# Substitutions in a minibinder against a bacterial FeoA domain protein

The target is a bacterial FeoA domain protein.

Target sequence: MTLAEAKEGKHFIVTATRSDEVTMQAVRFGIGEGARIGIAKNIKGGPVIIALNEMELAVGRDVAFQIDVSEVG

Starting binder sequence: MEGLRIVSLRIERGDGYFVVILRDERGNFYLFVYDEDDDKLYPAISYIEGKPVRPFGRAVPLEDAPEFIREEIRRVKAQ

Structure prediction before any mutation:
Amino acid sequence: MTLAEAKEGKHFIVTATRSDEVTMQAVRFGIGEGARIGIAKNIKGGPVIIALNEMELAVGRDVAFQIDVSEVG
Amino acid sequence: MEGLRIVSLRIERGDGYFVVILRDERGNFYLFVYDEDDDKLYPAISYIEGKPVRPFGRAVPLEDAPEFIREEIRRVKAQ
Repeated sequence: MTLAEAKEGKHFIVTATRSDEVTMQAVRFGIGEGARIGIAKNIKGGPVIIALNEMELAVGRDVAFQIDVSEVG
Repeated sequence: MEGLRIVSLRIERGDGYFVVILRDERGNFYLFVYDEDDDKLYPAISYIEGKPVRPFGRAVPLEDAPEFIREEIRRVKAQ
């Protein structure tokens, strides 16, 4: 599944990123392959708000569609 | 950021959220997402010298944001 489809209140591991540009952005966000993230909000038709450590940050929906994730637990 | 003046504020309206785009005098830009549901601004990717950088700052309630941002969001909401 992609980050754009990830449900609020669940945790995920990033398994892949689909382009060099998205890969660079994911690494700079701290959500490159192997990162553990939570989903704080999934705004319908809009950005995905992820929880990483003590930070919450917005990822645009177009980018989220290019980030593959696997649910933990 | 330090010593740099914000010269542009633009808001792109979404369904239940706004994208807030700031530019400074050197052409760097900083993105935030305002969520109408919880009334908070969330940091998003920023661009320094044309390169994406990790967002800085933490999510804050709108009332804690600079006044010029609060005023523009209120204006767009009223439209």

All structures and binding outcomes here are computed predictions, not measurements.

## p.Tyr17Trp + p.Val33Ala

The prediction is that p.Tyr17Trp + p.Val33Ala leaves the binder holding the target about as tightly as the starting design does. On the binder's second strand, Tyr17 rests against target Ile43, Gly46 and Pro47, and the larger tryptophan also reaches Gly45. On the third strand, shortening Val33 keeps target Pro47 but gives up Ala58. The gain and loss may offset each other. The starting sequence remains the working design.

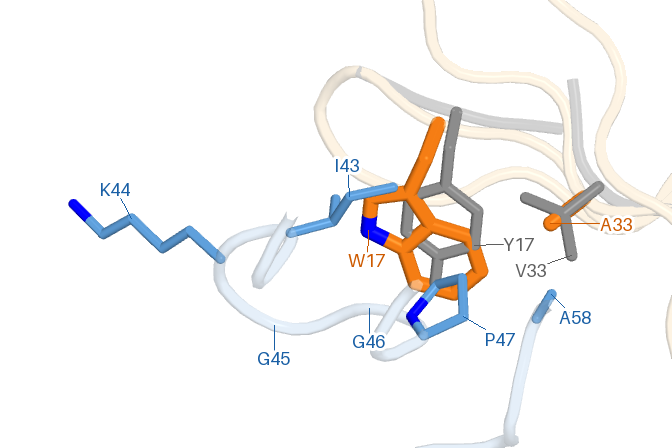
p.Tyr17Trp + p.Val33Ala, with old side chains in gray, new ones in orange, and target residues including Ile43, Pro47 and Ala58 in blue. Only one of the repeated predictions is pictured each time, with dashes for its possible hydrogen bonds; the discussion ignores those that don't recur across predictions.

## p.Leu9Ile + p.Ile45Met

In the presence of p.Leu9Ile + p.Ile45Met, predicted binding appears enhanced. Binder position 9 has no lasting target contact in either form. At position 45, on the fourth strand, methionine meets target Gln25 and Phe29 just as isoleucine does. Its flexible, unbranched chain may fit that helix better, though the contacts do not settle which substitution helps. Both are carried forward.

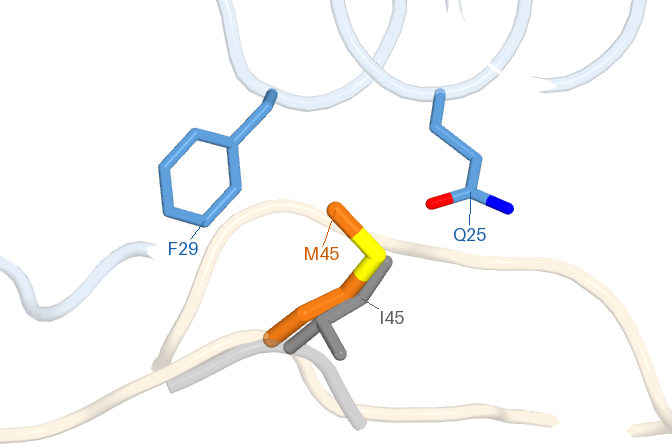
p.Ile45Met beside target Gln25 and Phe29.

## p.Pro43Gln + p.Ala59Leu

Computed binding by the p.Pro43Gln + p.Ala59Leu candidate trails that of the working design by a wide margin. Binder Pro43 makes a backbone hydrogen bond to target Ala58, while binder Ala59, in a loop, only grazes target Glu56. The candidate cannot be placed reliably on the target. Proline's rigid ring may shape the fourth strand for pairing, but the bulkier leucine could also be responsible. Neither is kept.

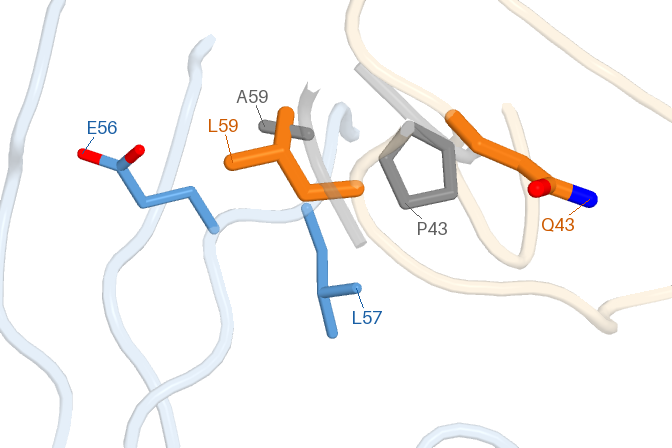
p.Pro43Gln + p.Ala59Leu with target Glu56 and Leu57.

## p.Leu22Ile + p.Leu41Val

Our model estimates that p.Leu22Ile + p.Leu41Val leaves binding essentially unchanged. These binder positions, on the second and fourth strands, make no persistent target contact before or after. Both stay hydrophobic, and beta-branched side chains generally suit strands, which may explain the tolerance. The working design stays as it is.

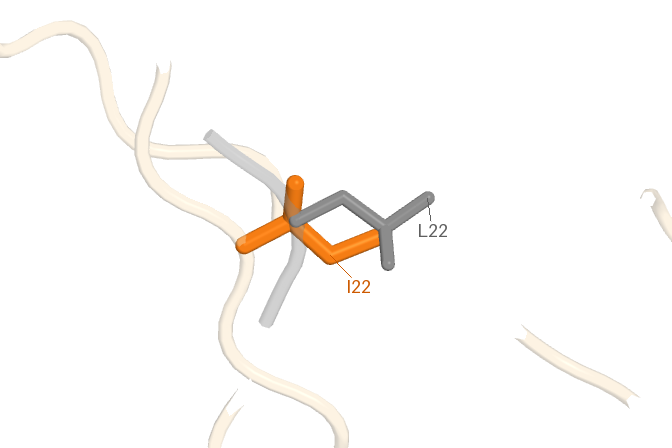
p.Leu22Ile, with no target residue near enough to show.

## p.Asp35Ser + p.Lys40Glu + p.Pro43Gly

The modelled interaction made by p.Asp35Ser + p.Lys40Glu + p.Pro43Gly loses much of the working design's strength. Beforehand, binder Asp35 forms a salt bridge with target Lys41, binder Lys40 brushes target Glu56, and binder Pro43 pairs with the backbone of target Ala58. No dependable complex emerges afterward. Removing an attractive charge, putting an acid near another acid and loosening the strand with glycine could each contribute. The candidate is dropped.

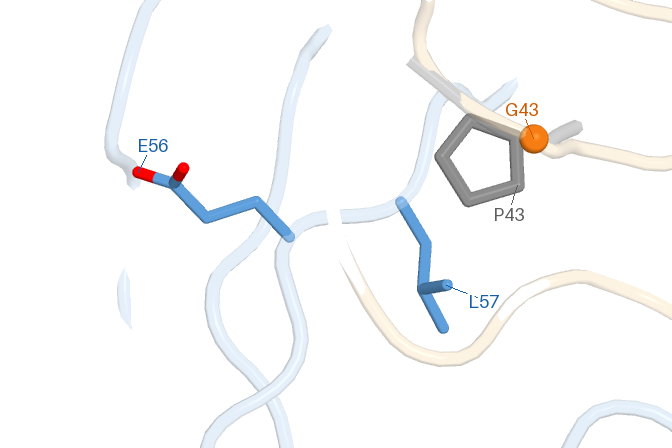
p.Pro43Gly with target Glu56 and Leu57.

## p.Tyr17Glu + p.Asp38Gly + p.Met45Gln

By prediction, p.Tyr17Glu + p.Asp38Gly + p.Met45Gln leaves the binder attached far less tightly. Its position on the target becomes uncertain, so only the old contacts are informative. The substitutions remove the ring covering target Ile43, Gly46 and Pro47, an acid paired with target Lys41, and the methionine against target Gln25 and Phe29. Polar replacements plausibly suit the nonpolar surfaces poorly. None is retained.

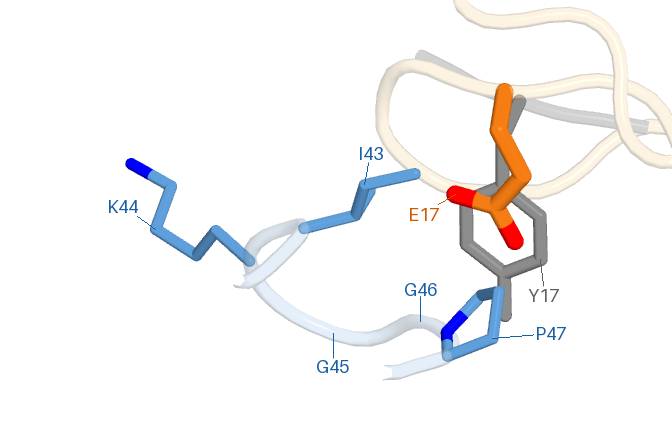
p.Tyr17Glu beside the target segment from Ile43 to Pro47.

## p.Asp15Glu + p.Tyr17His + p.Arg54Ile

With p.Asp15Glu + p.Tyr17His + p.Arg54Ile present, computed binding appears greatly diminished. The new contacts cannot be assigned with confidence. Binder loop residues Asp15 and Arg54 only skim the target in the working design, so suspicion falls on position 17, without proof. Histidine is smaller and more polar than tyrosine and may cover target Ile43 and Pro47 less well. The working design stands.

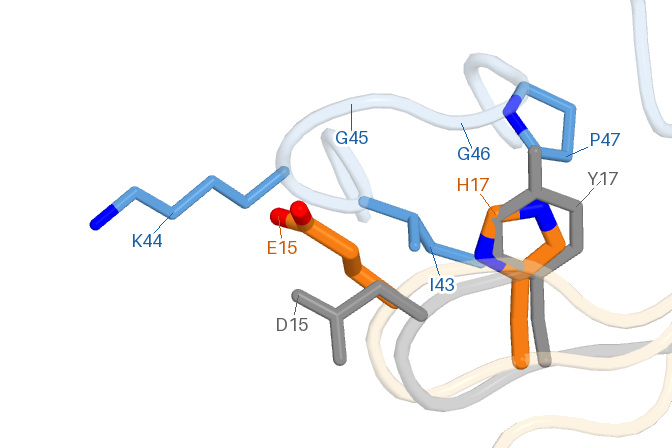
p.Tyr17His + p.Asp15Glu near target Ile43, Lys44 and Pro47.

## p.Tyr17Arg + p.Lys40Arg

Predicted binding by p.Tyr17Arg + p.Lys40Arg falls far behind that of the working design. The candidate has no trustworthy placement. Binder position 40 keeps its positive charge, suited to nearby target Glu56, whereas position 17 trades an aromatic ring for a flexible, charged chain. Lost packing over target Ile43, Gly46 and Pro47 therefore seems the likelier cause. Both substitutions are discarded.

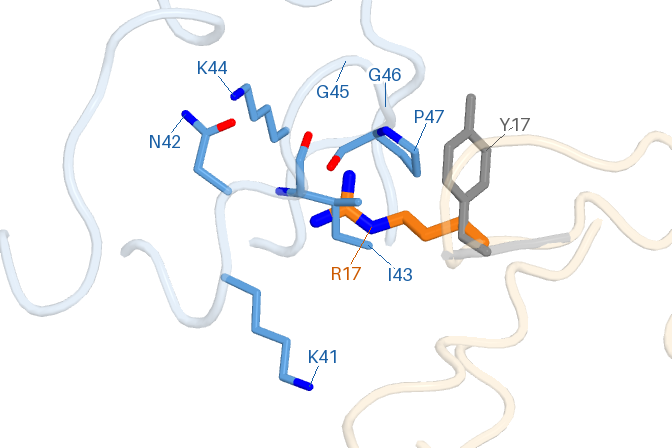
p.Tyr17Arg with the target segment from Lys41 to Pro47.

## p.Asp15Tyr

Our model estimates that p.Asp15Tyr boosts binding. This binder loop position merely exchanges a glancing contact with target Lys44 for one with Ile43, which hardly explains the gain. However, the binder shifts: its Met45 now also reaches target Ala26 and Ile31, and its Asp35 lies against target Lys41, while its Asp38 loses the salt bridge there. The benefit may come indirectly from better seating of the methionine. Tyr15 joins the working design.

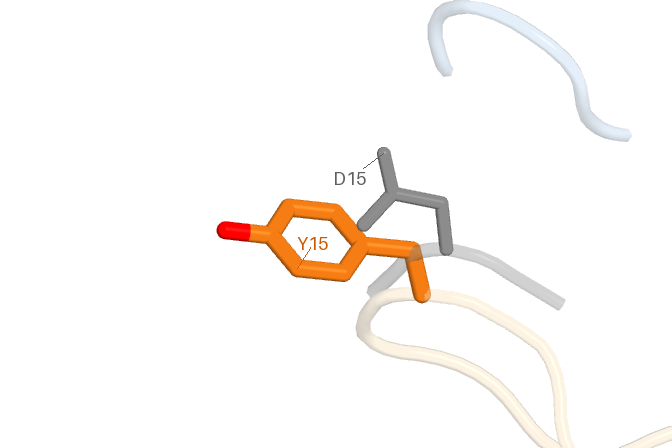
p.Asp15Tyr, with no target residue within drawing range.

## p.Tyr17Ile + p.Asp35Gln + p.Met45Leu

The interaction made by p.Tyr17Ile + p.Asp35Gln + p.Met45Leu is predicted to be far weaker than the working design's. No bound arrangement is well supported. The binder loses its ring over target Pro47, a charge paired with target Lys41, and the methionine nestled among target Gln25, Ala26, Phe29, Ile31 and Val63. Isoleucine and leucine are hydrophobic, so shape may matter here, although the missing charge confounds that reading. Nothing is carried forward.

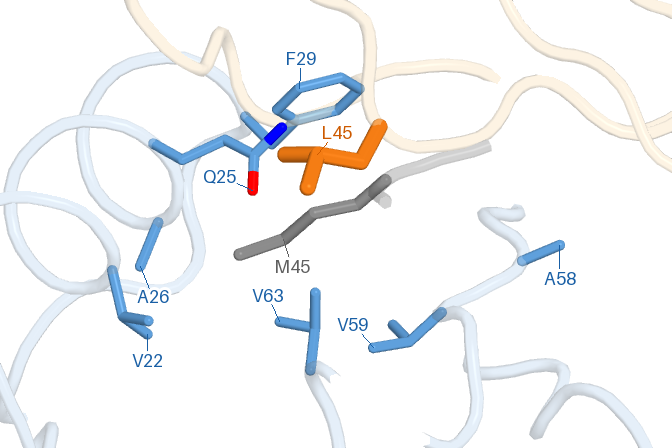
p.Met45Leu among target residues including Gln25, Ala26, Phe29 and Val63.

## p.Ala44Ser + p.Ser46Gly

Together, p.Ala44Ser + p.Ser46Gly are expected to leave the binder gripping the target more tightly. Binder Ser44 keeps alanine's contact with target Ala58 and adds a hydrogen bond to its backbone. In the adjoining loop, Gly46 retains a backbone hydrogen bond to target Gln25 but loses serine's bond to Asp62. The new hydroxyl may reinforce strand pairing, or glycine may ease the turn. Both enter the working design.

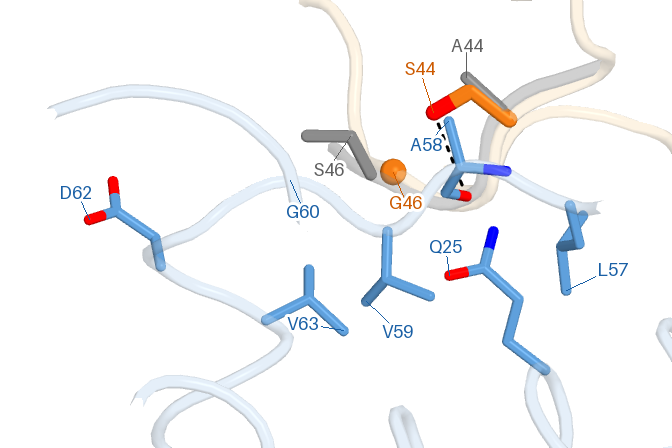
p.Ala44Ser + p.Ser46Gly with target residues including Gln25, Ala58 and Asp62.

## p.Tyr15Asp + p.Gly46Arg

In the presence of p.Tyr15Asp + p.Gly46Arg, modelled binding appears sharply reduced. Neither new residue holds a target contact, and the backbone bond from binder position 46 to target Gln25 disappears. The binder moves, separating its Met45 from target Ala26 and its Lys40 from target Glu56. Reversing the favorable Tyr15 substitution probably contributes, and arginine may constrain the loop. The candidate is set aside.

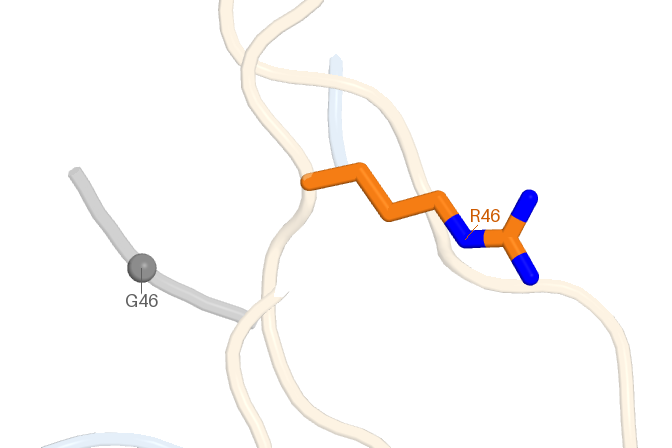
p.Gly46Arg, with no target residue close enough to appear.

## p.Tyr42His + p.Pro43Gly + p.Met45Gln

Computed binding by p.Tyr42His + p.Pro43Gly + p.Met45Gln lags far behind that of the working design. The binder shifts, and although its His42 keeps tyrosine's contact with target Ile49 and hydrogen-bonds to Glu56, binder positions 43 and 45 lose their backbone bonds to target Ala58. Binder Gln45 touches only target Phe29 and Leu57, giving up Gln25, Ala26, Ile31 and Val59. Strand pairing and hydrophobic packing seem to fail together. The working design is unchanged.

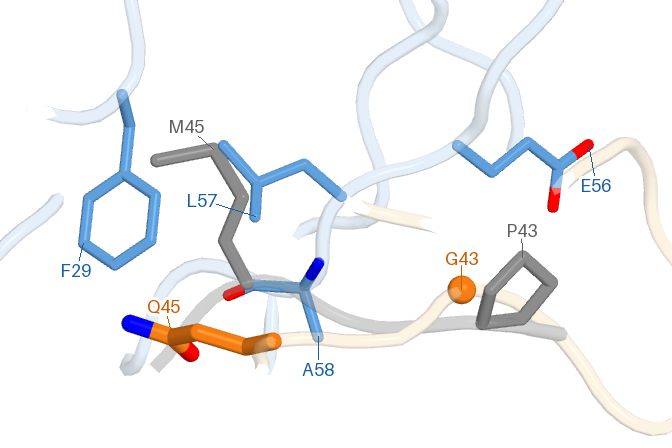
p.Met45Gln + p.Pro43Gly with target Phe29, Glu56, Leu57 and Ala58.

## p.Asn28Asp + p.Asp37Glu + p.Lys77Ala

Our model estimates that p.Asn28Asp + p.Asp37Glu + p.Lys77Ala strengthens binding. Binder positions 28, in a strand, and 77, in the helix, have no regular target partner, while loop position 37 bridges to target Lys41 with either acid. Elsewhere, binder Asp38 regains its salt bridge to that lysine, and binder Met45 its backbone bond to target Gly60. Glutamate's longer reach may help the acids gather around the lysine, but no substitution is isolated. All three are kept.

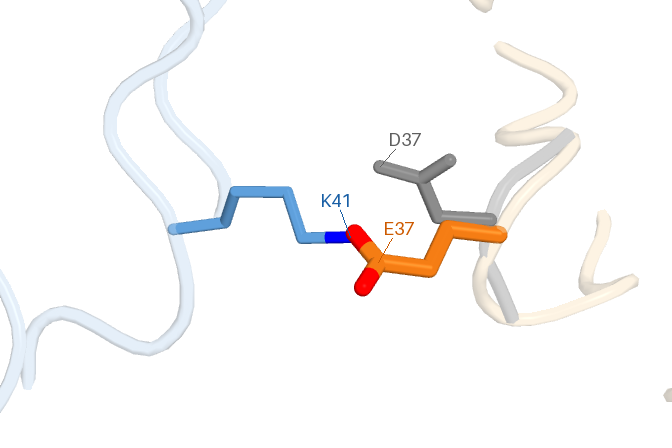
p.Asp37Glu beside target Lys41.

## p.Asp38Glu

The predicted interaction made by p.Asp38Glu keeps roughly the strength of the working design. The salt bridge from this binder loop position to target Lys41 fades to a marginal contact, and binder Met45 loses its backbone bond to target Gly60. Neighboring binder acids Asp35 and Glu37 may be enough to satisfy the lysine. The working design keeps Asp38.

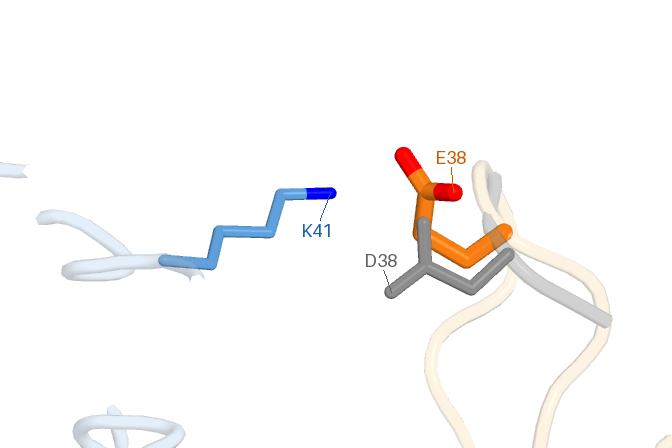
p.Asp38Glu beside target Lys41.

## p.Ser44Ala + p.Met45Leu + p.Ala77Lys

As modelled, p.Ser44Ala + p.Met45Leu + p.Ala77Lys leaves the binder holding on much less tightly. Binder Ala44 lacks the hydroxyl that bonds to target Ala58, and position 77 still has no lasting contact. Binder Leu45 preserves the backbone pairing and touches target Gln25 and Val63, but loses Ala26, Phe29, Ile31, Leu57 and Val59. Branched leucine probably cannot follow methionine into this pocket, though the other substitutions may share the blame. None is adopted.

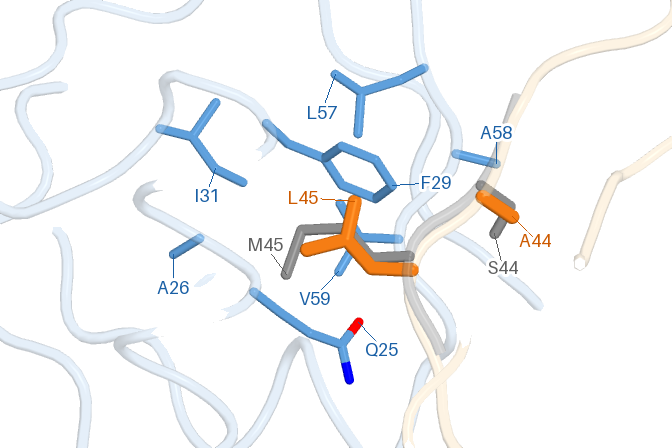
p.Met45Leu + p.Ser44Ala among target residues including Ala26, Phe29, Ile31 and Ala58.

## p.Ser44Trp + p.Val53Ala + p.Arg54Lys

With p.Ser44Trp + p.Val53Ala + p.Arg54Lys, predicted binding appears strongly diminished. Binder Trp44 spreads over target Ala58, Val59 and Gly60 but forfeits serine's hydrogen bond, and its neighbors Pro43 and Met45 lose target Leu57 and Val59, respectively. In the binder loop, Ala53 lacks valine's packing against target Phe29, which position 54 only grazes in either form. Bulk at position 44 may disturb the paired strands, compounding that loss. The candidate is not kept.

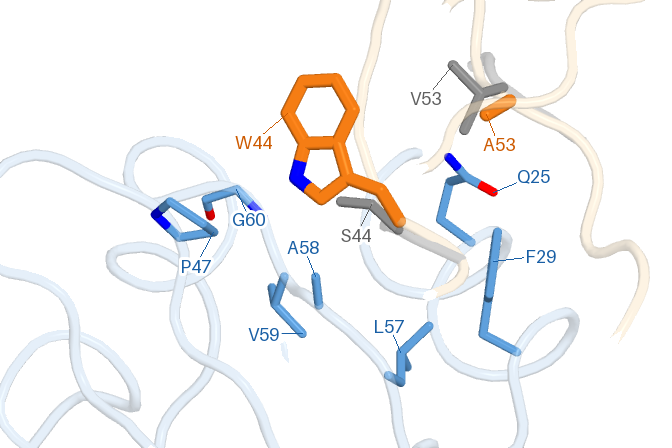
p.Ser44Trp + p.Val53Ala with target residues including Gln25, Phe29, Ala58 and Gly60.

## p.Asp38Glu + p.Tyr47Arg + p.Val53Ser

Predicted binding by p.Asp38Glu + p.Tyr47Arg + p.Val53Ser surpasses that of the working design. All three sit in binder loops. Arg47 forms a salt bridge with target Glu21, replacing tyrosine's contact with target Val63 and its bonds to the backbone of Glu21 and Val22. Binder Ser53 gives up target Phe29 but adds a side-chain hydrogen bond to Gln25, and binder Glu38 maintains the bridge to target Lys41. Because p.Asp38Glu alone changes little, the new polar contacts along the target helix are the likelier explanation. All three are carried forward.

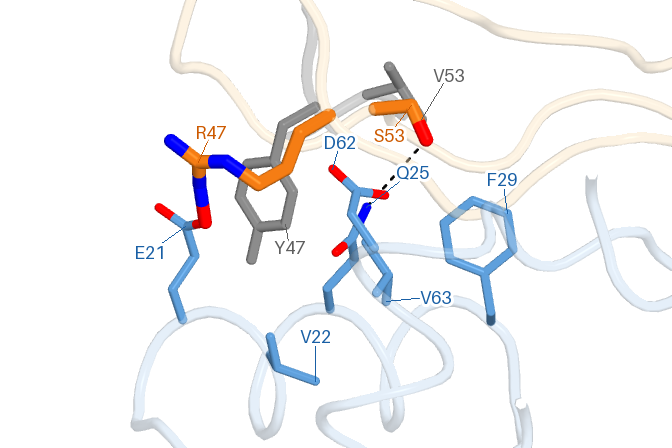
p.Tyr47Arg + p.Val53Ser with target residues including Glu21, Gln25 and Phe29.

## The final design

This last candidate is the best overall, with predicted binding far better than the starting design's and a confidently modelled interface.

Final binder sequence: MEGLRIVSIRIERGYGYFVVILRDERGDFYLFVYDEEEDKLYPSMGRIEGKPSRPFGRAVPLEDAPEFIREEIRRVAAQ

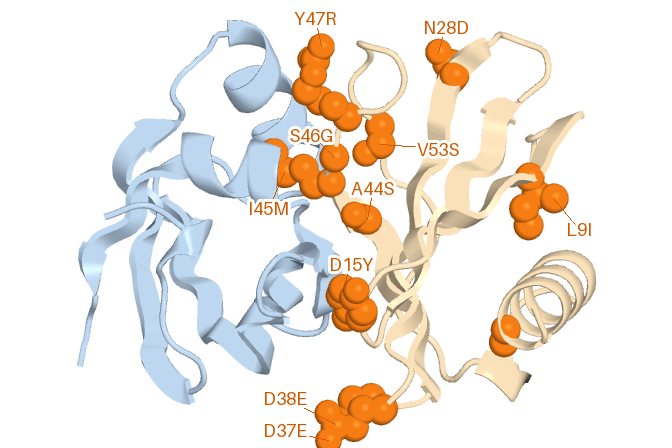
The whole final complex, with the target in pale blue, the binder in pale orange and side chains that differ from the start as orange spheres.

## What this target wants from a binder

The predictions favor a binder strand that pairs with the backbone of target Ala58 and Gly60 and places Met45 in the pocket lined by target Gln25, Ala26, Phe29, Ile31, Val59, Val63 and Ile67. Around that methionine they favor proline at 43, a small residue such as serine at 44, and glycine at 46. Binder Tyr42 covers target Ile49, Glu56 and Leu57, and a large aromatic at binder position 17 suits target Ile43, Gly46 and Pro47. Binder Tyr15 helps too, apparently indirectly.

At the edges, the favored designs offer acids at 35, 37 and 38 to target Lys41, lysine at 40 to target Glu56, arginine at 47 to target Glu21, and serine at 53 to target Gln25.

The predictions argue against leucine or glutamine at binder position 45, replacing Pro43, bulky residues at 44 or 46, and smaller or charged residues at 17. Each warning rests on combined substitutions, so those that recur, at positions 17, 43 and 45, deserve the most weight.